# Sequence changes in a minibinder against a putative gamma-glutamylcyclotransferase

The target was a putative gamma-glutamylcyclotransferase from Thermodesulfobacteriota.

Target sequence: MVTTKNSYNYLTMIHLFTYGSLMCSDIMYRVAGCKTGFTQASLYNFFRSKIAGREYPGIIPQQGAMVPGVLYFDISAEALERLDIFEGEMYQRQEVEVINDTHDSVTAMTYIIKPQYRGLLTDKEWSFSEFLAVGKEKFEESYFGFQEI

Starting binder sequence: DEVERLLERAIEVAERLAEIFARRGSPEEFFRLYRRFLELVERIEERLGRLGRAGRPYRILLDRIAFKMAQLYLVVRREREERRRRGRGRRRR

Predicted structure:
Amino acid sequence: MVTTKNSYNYLTMIHLFTYGSLMCSDIMYRVAGCKTGFTQASLYNFFRSKIAGREYPGIIPQQGAMVPGVLYFDISAEALERLDIFEGEMYQRQEVEVINDTHDSVTAMTYIIKPQYRGLLTDKEWSFSEFLAVGKEKFEESYFGFQEI
Amino acid sequence: DEVERLLERAIEVAERLAEIFARRGSPEEFFRLYRRFLELVERIEERLGRLGRAGRPYRILLDRIAFKMAQLYLVVRREREERRRRGRGRRRR
């Protein structure tokens, strides 16, 4: 029982790469219900696109592009359930490789827009600085005001 | 050129935010300056939108600065919330 490092620790060690509103750790905490360590990371060969009429982005494969984001460590199963609900119908959780701040490859989950919703993506890049300046307040009012979504 | 001038101003404001943070200055002073920082970011983003792809190197720089300032902001805000909660905590009698 106690004689082995519990292999479940490795099997439950899910990391999450975020590239939109969840890059804000206050939003992440409100959604996931837990505080974990995080670092900056990059997802290569993806492009982060604006979605028309929304404050949050989607990503699609694109050779040579790169998405800067935040890698959260050790996401619990309970937190993943909350995150799945938060991301909703438009996204699905998939495994990716990201490059962390010490240049190591890390396997993480991320939320990628489903094929049937890709038509909502524009050709304009979503910007974190723009989100901070003009999008975050609108996003928080819409989502945490619980307009029955 | 105007984007470069606005970016220089944003960098200067970011340096002042970092200084206030490092010396544990007033949260109110930090928040006022952070609001001005975000106003500059908005102005820069408006200009970058008109530049399309040509604005991307500026946007990358701005995003890095903004992320760092947002991290500082969240620390300052959380410490203030903790202070307020401890000062207004329920009496255990």
């Amino acid at each position: 029982m106690v004689t082995t490092k519990n292999s479940y620790n490795y099997l439950t060690m899910i990391h999450l790469f975020t590239y939109g509103s969840l890059m804000c750790s206050d939003i992440m905490y409100r959604v996931a219900g837990c505080k974990t360590g995080f670092t900056q990371a990059s997802l290569y060969n993806f492009f982060r696109s604006k979605i028309a009429g929304r404050e949050y982005p989607g990503i699609i494969p694109q050779q040579g592009a790169m998405v800067p984001g935040v890698l959260y460590f050790d996401i619990s199963a309970e937190a993943l359930e909350r995150l799945d609900i938060f991301e909703g119908e438009m996204y699905q959780r998939q495994e990716v490789e990201v490059i962390n701040d010490t240049h190591d490859s890390v396997t993480a989950m991320t939320y990628i827009i489903k094929p049937q919703y890709r038509g909502l993506l524009t050709d304009k890049e979503w910007s974190f600085s723009e989100f901070l300046a003009v999008g975050k307040e609108k996003f928080e009012e819409s989502y945490f005001g619980f307009q029955e979504i | 050129d105007e984007v470069e001038r606005l970016l220089e101003r944003a960098i200067e404001v970011a340096e002042r935010l970092a200084e206030i943070f490092a010396r544990r200055g007033s949260p109110e002073e930090f928040f006022r300056l952070y609001r001005r920082f975000l106003e500059l970011v908005e102005r820069i983003e408006e200009r970058l939108g008109r530049l399309g792809r040509a604005g991307r190197p500026y946007r990358i720089l701005l995003d890095r600065i903004a992320f760092k300032m947002a991290q500082l902001y969240l620390v300052v805000r959380r410490e203030r919330e903790e202070r307020r909660r401890r000062g207004r905590g329920r009496r255990r009698r």

All structures and binding outcomes described here came from computation, not from experiment.

## V to R at position 41

Changing V to R at position 41, in binder helix 2, likely weakened engagement severely relative to the starting design, which served as the first reference. V41 had packed against target S129 and A133, whereas the variant could not be placed reliably on the target. A long, charged side chain probably did not fit against these small residues.

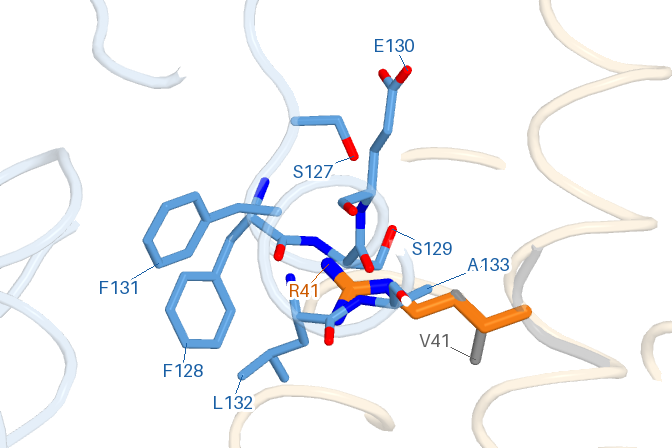
V to R at position 41, overlaid on the earlier design's pose near target S129 and A133, with the old side chain gray, the new one orange and target residues blue. Throughout, dashed lines are the polar contacts of just the one model drawn; the text goes by what most predictions agree on, which may be fewer bonds.

## A to Q at position 70

With A to Q at position 70, in helix 3, the binder was predicted to bind more tightly, and this variant became the reference. A70 had touched only target L132, while Q70 also reached F128. The longer side chain probably filled space that alanine had left open beside these hydrophobic residues.

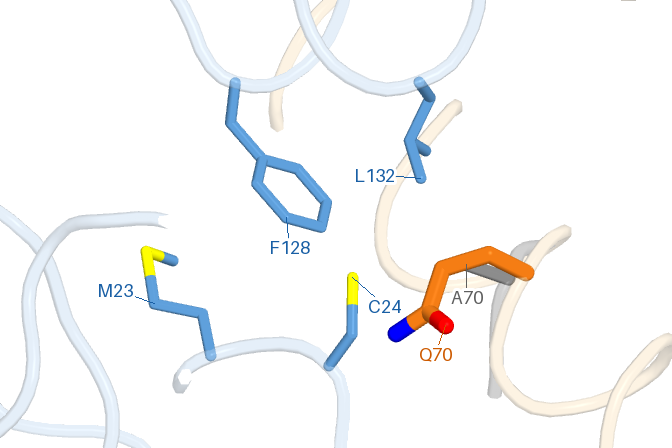
A to Q at position 70, with target F128 and L132.

## L to Y at position 38, R to K at position 59, R to Q at position 77

Introduced into the reference together, L to Y at position 38, R to K at position 59 and R to Q at position 77 greatly impaired predicted binding. In helix 2, Y38 kept leucine's contact with target L132 but lost A133. In helix 3, K59 only grazed target E125 and S127, whereas R59 had packed on S127. Q77 gave up arginine's salt bridge to target D26, along with its proximity to the like-charged K136. Binder Q71 gained contact with target F38. Lost packing and the lost charge pair may both have contributed, but their effects could not be separated.

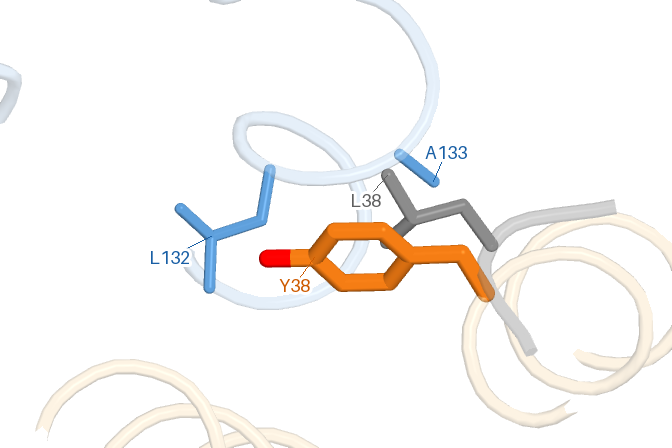
L to Y at position 38, with target L132 and A133.

## Q to M at position 70

Predicted affinity after changing Q to M at position 70 showed no real departure from the reference, so glutamine was retained. M70 preserved the packing on target F128 and L132 and added C24. The similar result with a nonpolar side chain suggested that reach mattered more here than the glutamine amide.

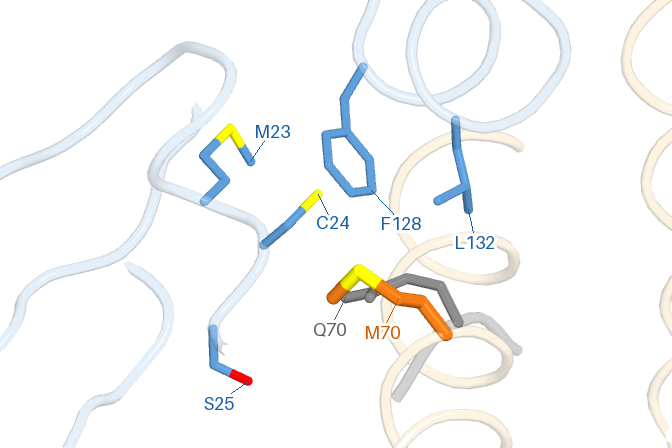
Q to M at position 70, with target C24, F128 and L132.

## V to E at position 41

The main effect of V to E at position 41 was a much weaker predicted interaction. Valine's packing on target S129 and A133 gave way to a model with no dependable binding orientation. Since both charges had now been unfavorable, the site probably required a compact, uncharged side chain.

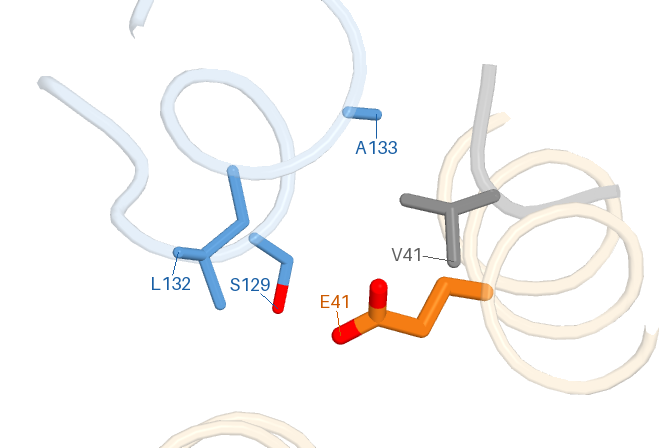
V to E at position 41, with target S129, L132 and A133.

## E to S at position 45

Changing E to S at position 45, in helix 2, likely strengthened engagement, and the variant became the reference. E45 had hydrogen-bonded to target S127 and S129 but lay against the like-charged E130. S45 lost those bonds and still packed on E130, while binder D63 gained a hydrogen bond to the backbone of target F128. Relief of charge repulsion plausibly outweighed the lost bonds.

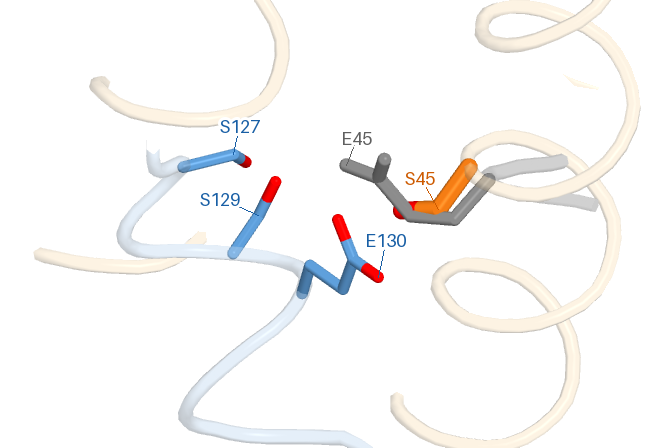
E to S at position 45, with target S127, S129 and E130.

## E to R at position 12

With E to R at position 12, the binder was predicted to bind much like the reference, and the change was not kept. Neither residue at this helix 1 position made sustained contact with the target, which probably explained why reversing the charge mattered so little.

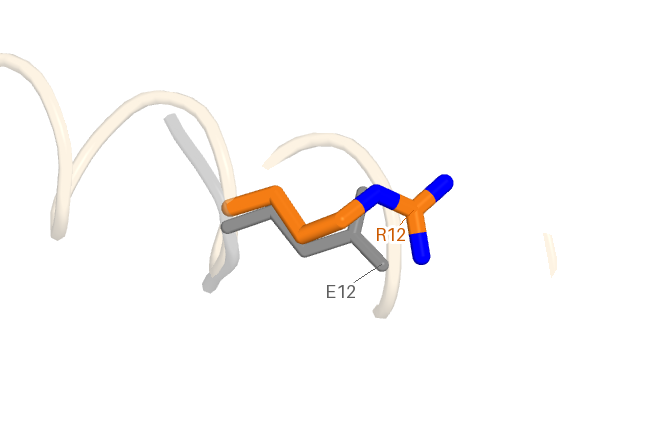
E to R at position 12, with no target residue close enough to draw.

## R to L at position 56, L to Q at position 74, E to Q at position 81

Applied to helix 3 of the reference, R to L at position 56, L to Q at position 74 and E to Q at position 81 sharply reduced predicted binding. L56 could not replace arginine's salt bridge to target E125, and Q81 lost a marginal contact with target I149. Q74 still packed on target D26 and added hydrogen bonds to S25 and D26. The new bonds did not rescue the combination, although no single change could be blamed.

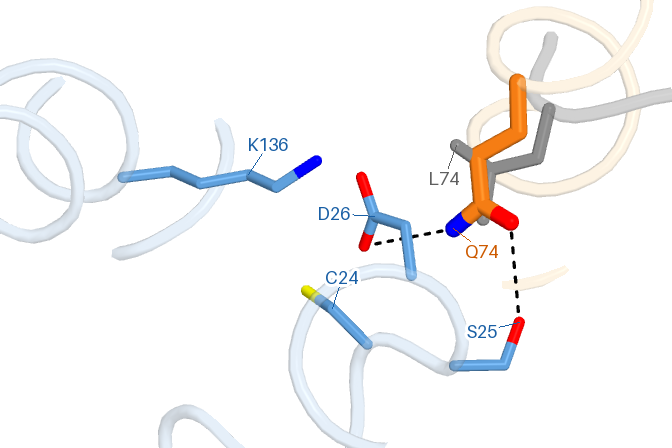
L to Q at position 74, with target S25 and D26.

## L to F at position 62, Q to K at position 70, L to A at position 74

Computed affinity fell far below the reference after three helix 3 changes: L to F at position 62, Q to K at position 70 and L to A at position 74. F62 and A74 still touched target S129 and D26, respectively. K70 kept target F128 and L132, added C24 and formed a salt bridge with D26. However, the binder shifted on the target: binder L38 lost A133, E42 lost V134, and R77 lost its own salt bridge to D26. The displacement probably cost more than the new contacts supplied, but which change caused it was unresolved.

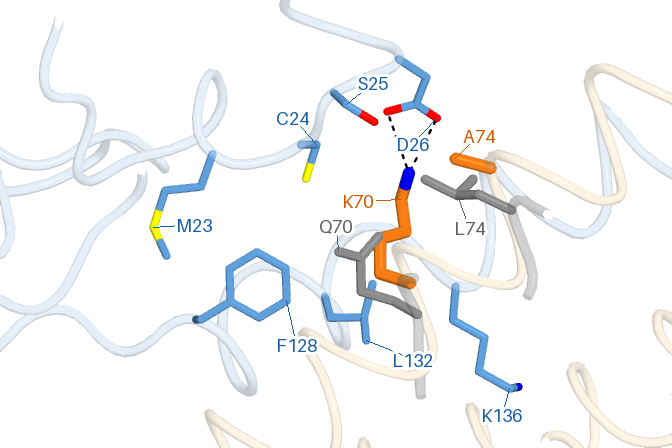
Q to K at position 70 and L to A at position 74, with target C24, D26, F128 and L132.

## S to H at position 45, L to M at position 51, K to E at position 68

Together, S to H at position 45, L to M at position 51 and K to E at position 68 strengthened the predicted interaction, and all three entered the reference. Where serine had only packed on target E130, H45 also hydrogen-bonded to S127, S129 and the E130 backbone. Binder D63 gained packing on target S127. Positions 51 (helix 2) and 68 (helix 3) had no lasting target contact before or after. Histidine offered hydrogen bonding without glutamate's negative charge, a plausible explanation, but it was not tested alone.

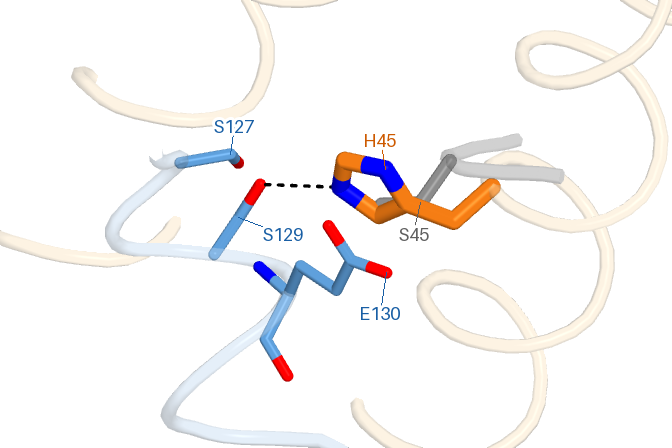
S to H at position 45, with target S127, S129 and E130.

## R to P at position 59

Changing R to P at position 59 likely weakened engagement, and arginine was retained. P59 lost the packing on target S127, and binder Q70 traded target F128 for C24. Proline lacks a backbone amide hydrogen, so it may also have disturbed helix 3 near D63.

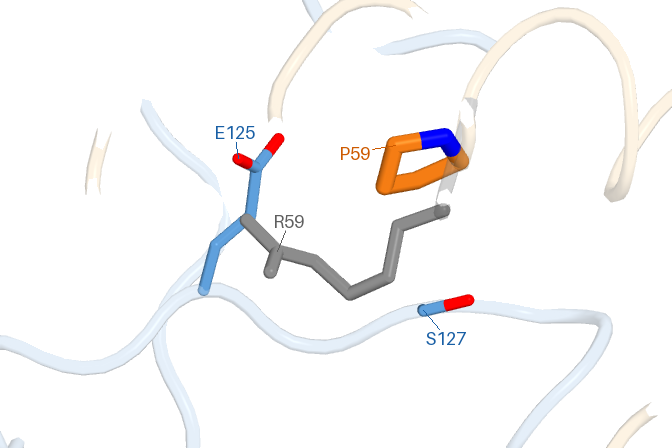
R to P at position 59, with target E125 and S127.

## F to Y at position 67

With F to Y at position 67, in helix 3, predicted binding was about as tight as before, and the reference stood. Y67 kept phenylalanine's packing on target Q40, V70 and F128 but lost M23. The shared aromatic ring appeared sufficient, and the hydroxyl brought no evident benefit.

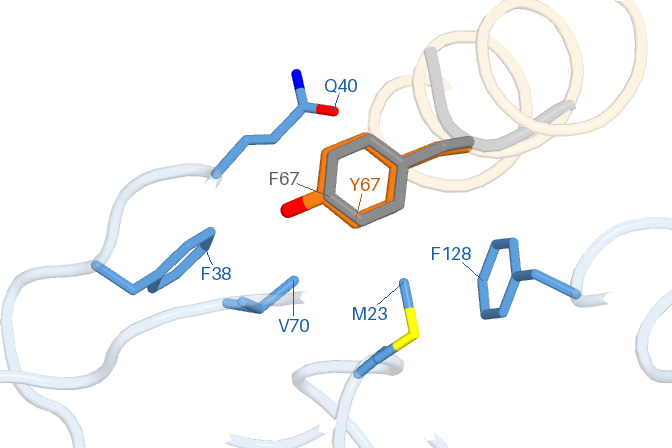
F to Y at position 67, with target M23, Q40, V70 and F128.

## L to F at position 74

Placed in the reference, L to F at position 74 did not appreciably alter predicted binding and was not adopted. F74 extended leucine's contact with target D26 to S25 and Y29. Binder F67 gained target F38, and Q70 gained C24 and a hydrogen bond to the S25 backbone, while D63 lost its packing on S127. The contacts did not explain why this broader footprint brought no gain.

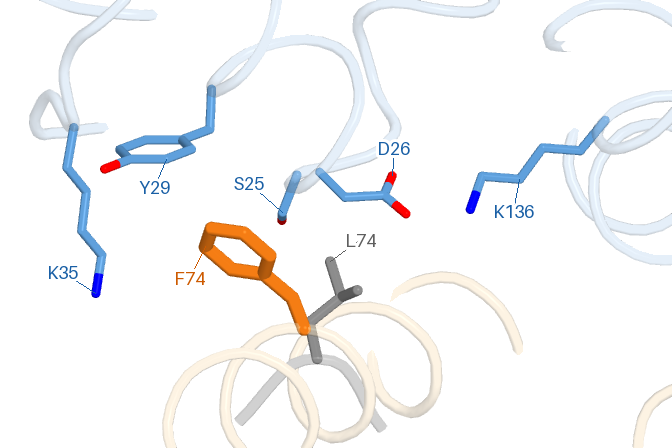
L to F at position 74, with target S25, D26 and Y29.

## L to F at position 38, D to N at position 63, L to A at position 74

Predicted affinity declined steeply with L to F at position 38, D to N at position 63 and L to A at position 74. F38 still packed on target L132 and A133, and A74 on D26. N63, in helix 3, kept aspartate's hydrogen bonds to target S127 and S129 but lost the bond to the F128 backbone and the packing on S127 and F128. Binder Q70 also lost target F128, gaining C24 and a hydrogen bond to D26. A carboxylate may accept backbone hydrogen bonds here better than an amide, although the accompanying changes left this uncertain.

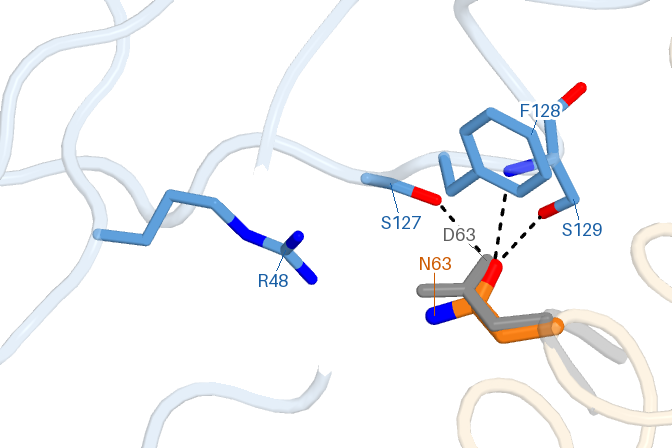
D to N at position 63, with target S127, F128 and S129.

## Y to W at position 34, R to T at position 56, Q to H at position 70

The combination of Y to W at position 34, R to T at position 56 and Q to H at position 70 left the predicted interaction essentially unchanged and was not carried forward. W34, in helix 2, only brushed target L132, as tyrosine had. T56 lost the salt bridge to target E125. H70 kept target L132, exchanged F128 for C24 and hydrogen-bonded to K136. Either gains offset losses, or the E125 salt bridge and the contact with F128 were dispensable.

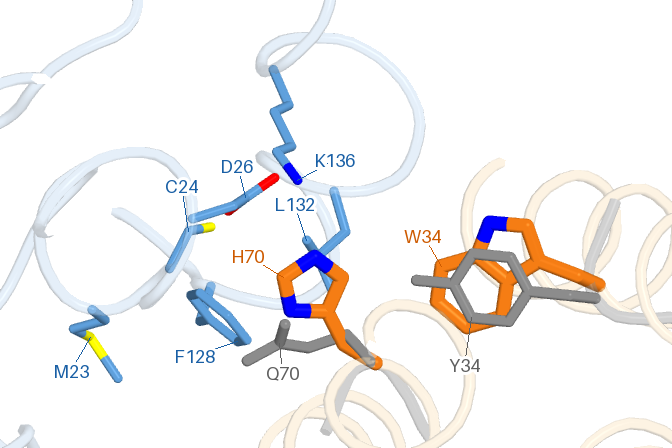
Q to H at position 70 and Y to W at position 34, with target C24, F128, L132 and K136.

## L to Q at position 38

Changing L to Q at position 38 likely reduced engagement, so leucine was retained. Q38 still packed on target L132 and A133. Binder D63 gained a salt bridge to target R48, and Q70 traded target F128 for C24. A polar amide probably suited the nonpolar L132 and A133 surface less well than leucine did.

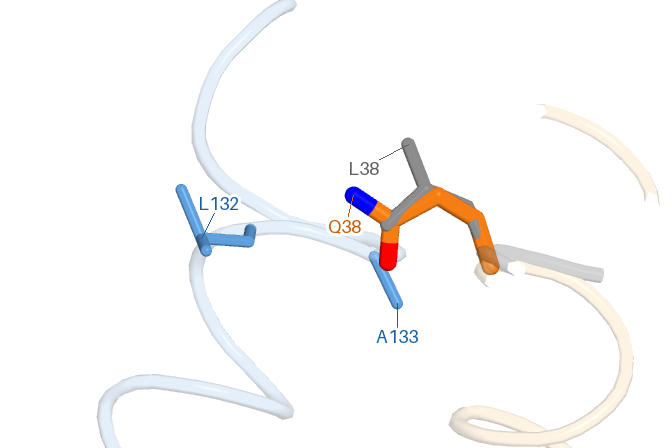
L to Q at position 38, with target L132 and A133.

## F to I at position 31

With F to I at position 31, the binder was predicted to bind about as well as the reference, which was kept. Neither side chain at this helix 2 position contacted the target consistently, in keeping with the neutral result.

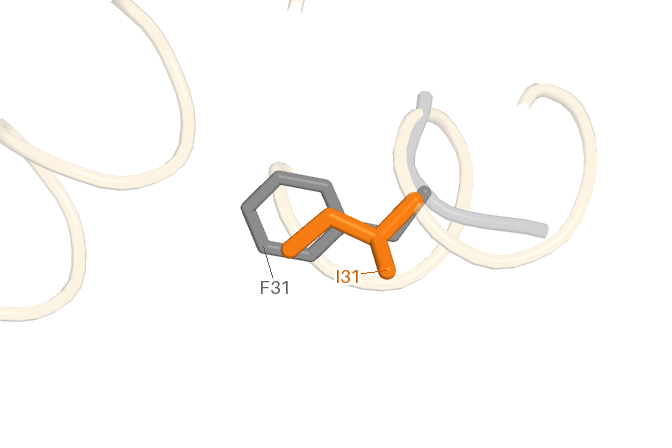
F to I at position 31, with no target residue close enough to draw.

## The best design

The best design carried E to H at position 45, L to M at position 51, K to E at position 68 and A to Q at position 70. It was predicted to bind far better than the starting design, with a confidently modelled interface.

Final binder sequence: DEVERLLERAIEVAERLAEIFARRGSPEEFFRLYRRFLELVERIHERLGRMGRAGRPYRILLDRIAFEMQQLYLVVRREREERRRRGRGRRRR

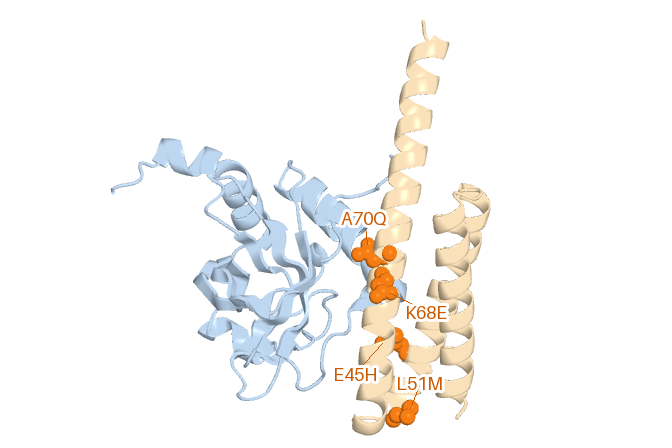
The final complex, with the target pale blue, the binder pale orange and side chains that differ from the start as orange spheres.

## What the predictions favored

The interface centered on target S127 to V134, contacted by binder helices 2 and 3. Against target S129, L132 and A133, the predictions favored aliphatic side chains: compact valine at binder position 41 and leucine at 38. Either charge at 41 was strongly disfavored, and glutamine at 38 was also unfavorable. Beside target E130, position 45 did better without a negative charge. Histidine there and aspartate at 63 hydrogen-bonded to target S127 and S129 in the best design.

Along helix 3, position 67 accepted either phenylalanine or tyrosine against target Q40, V70 and F128. Position 70 favored more reach than alanine, with glutamine and methionine comparable. Position 74 accepted leucine or phenylalanine, and position 59 favored arginine over proline. Binder R56 and R77 paired with target E125 and D26, but neither was tested alone. Likewise, aromatics at 38 and 62, asparagine at 63, lysine at 70 and alanine or glutamine at 74 appeared only in unfavorable combinations, which warranted caution without establishing a cause. Overall, the predictions favored close packing and compatible charges around the target's S129 helix over simply adding contacts at its edge.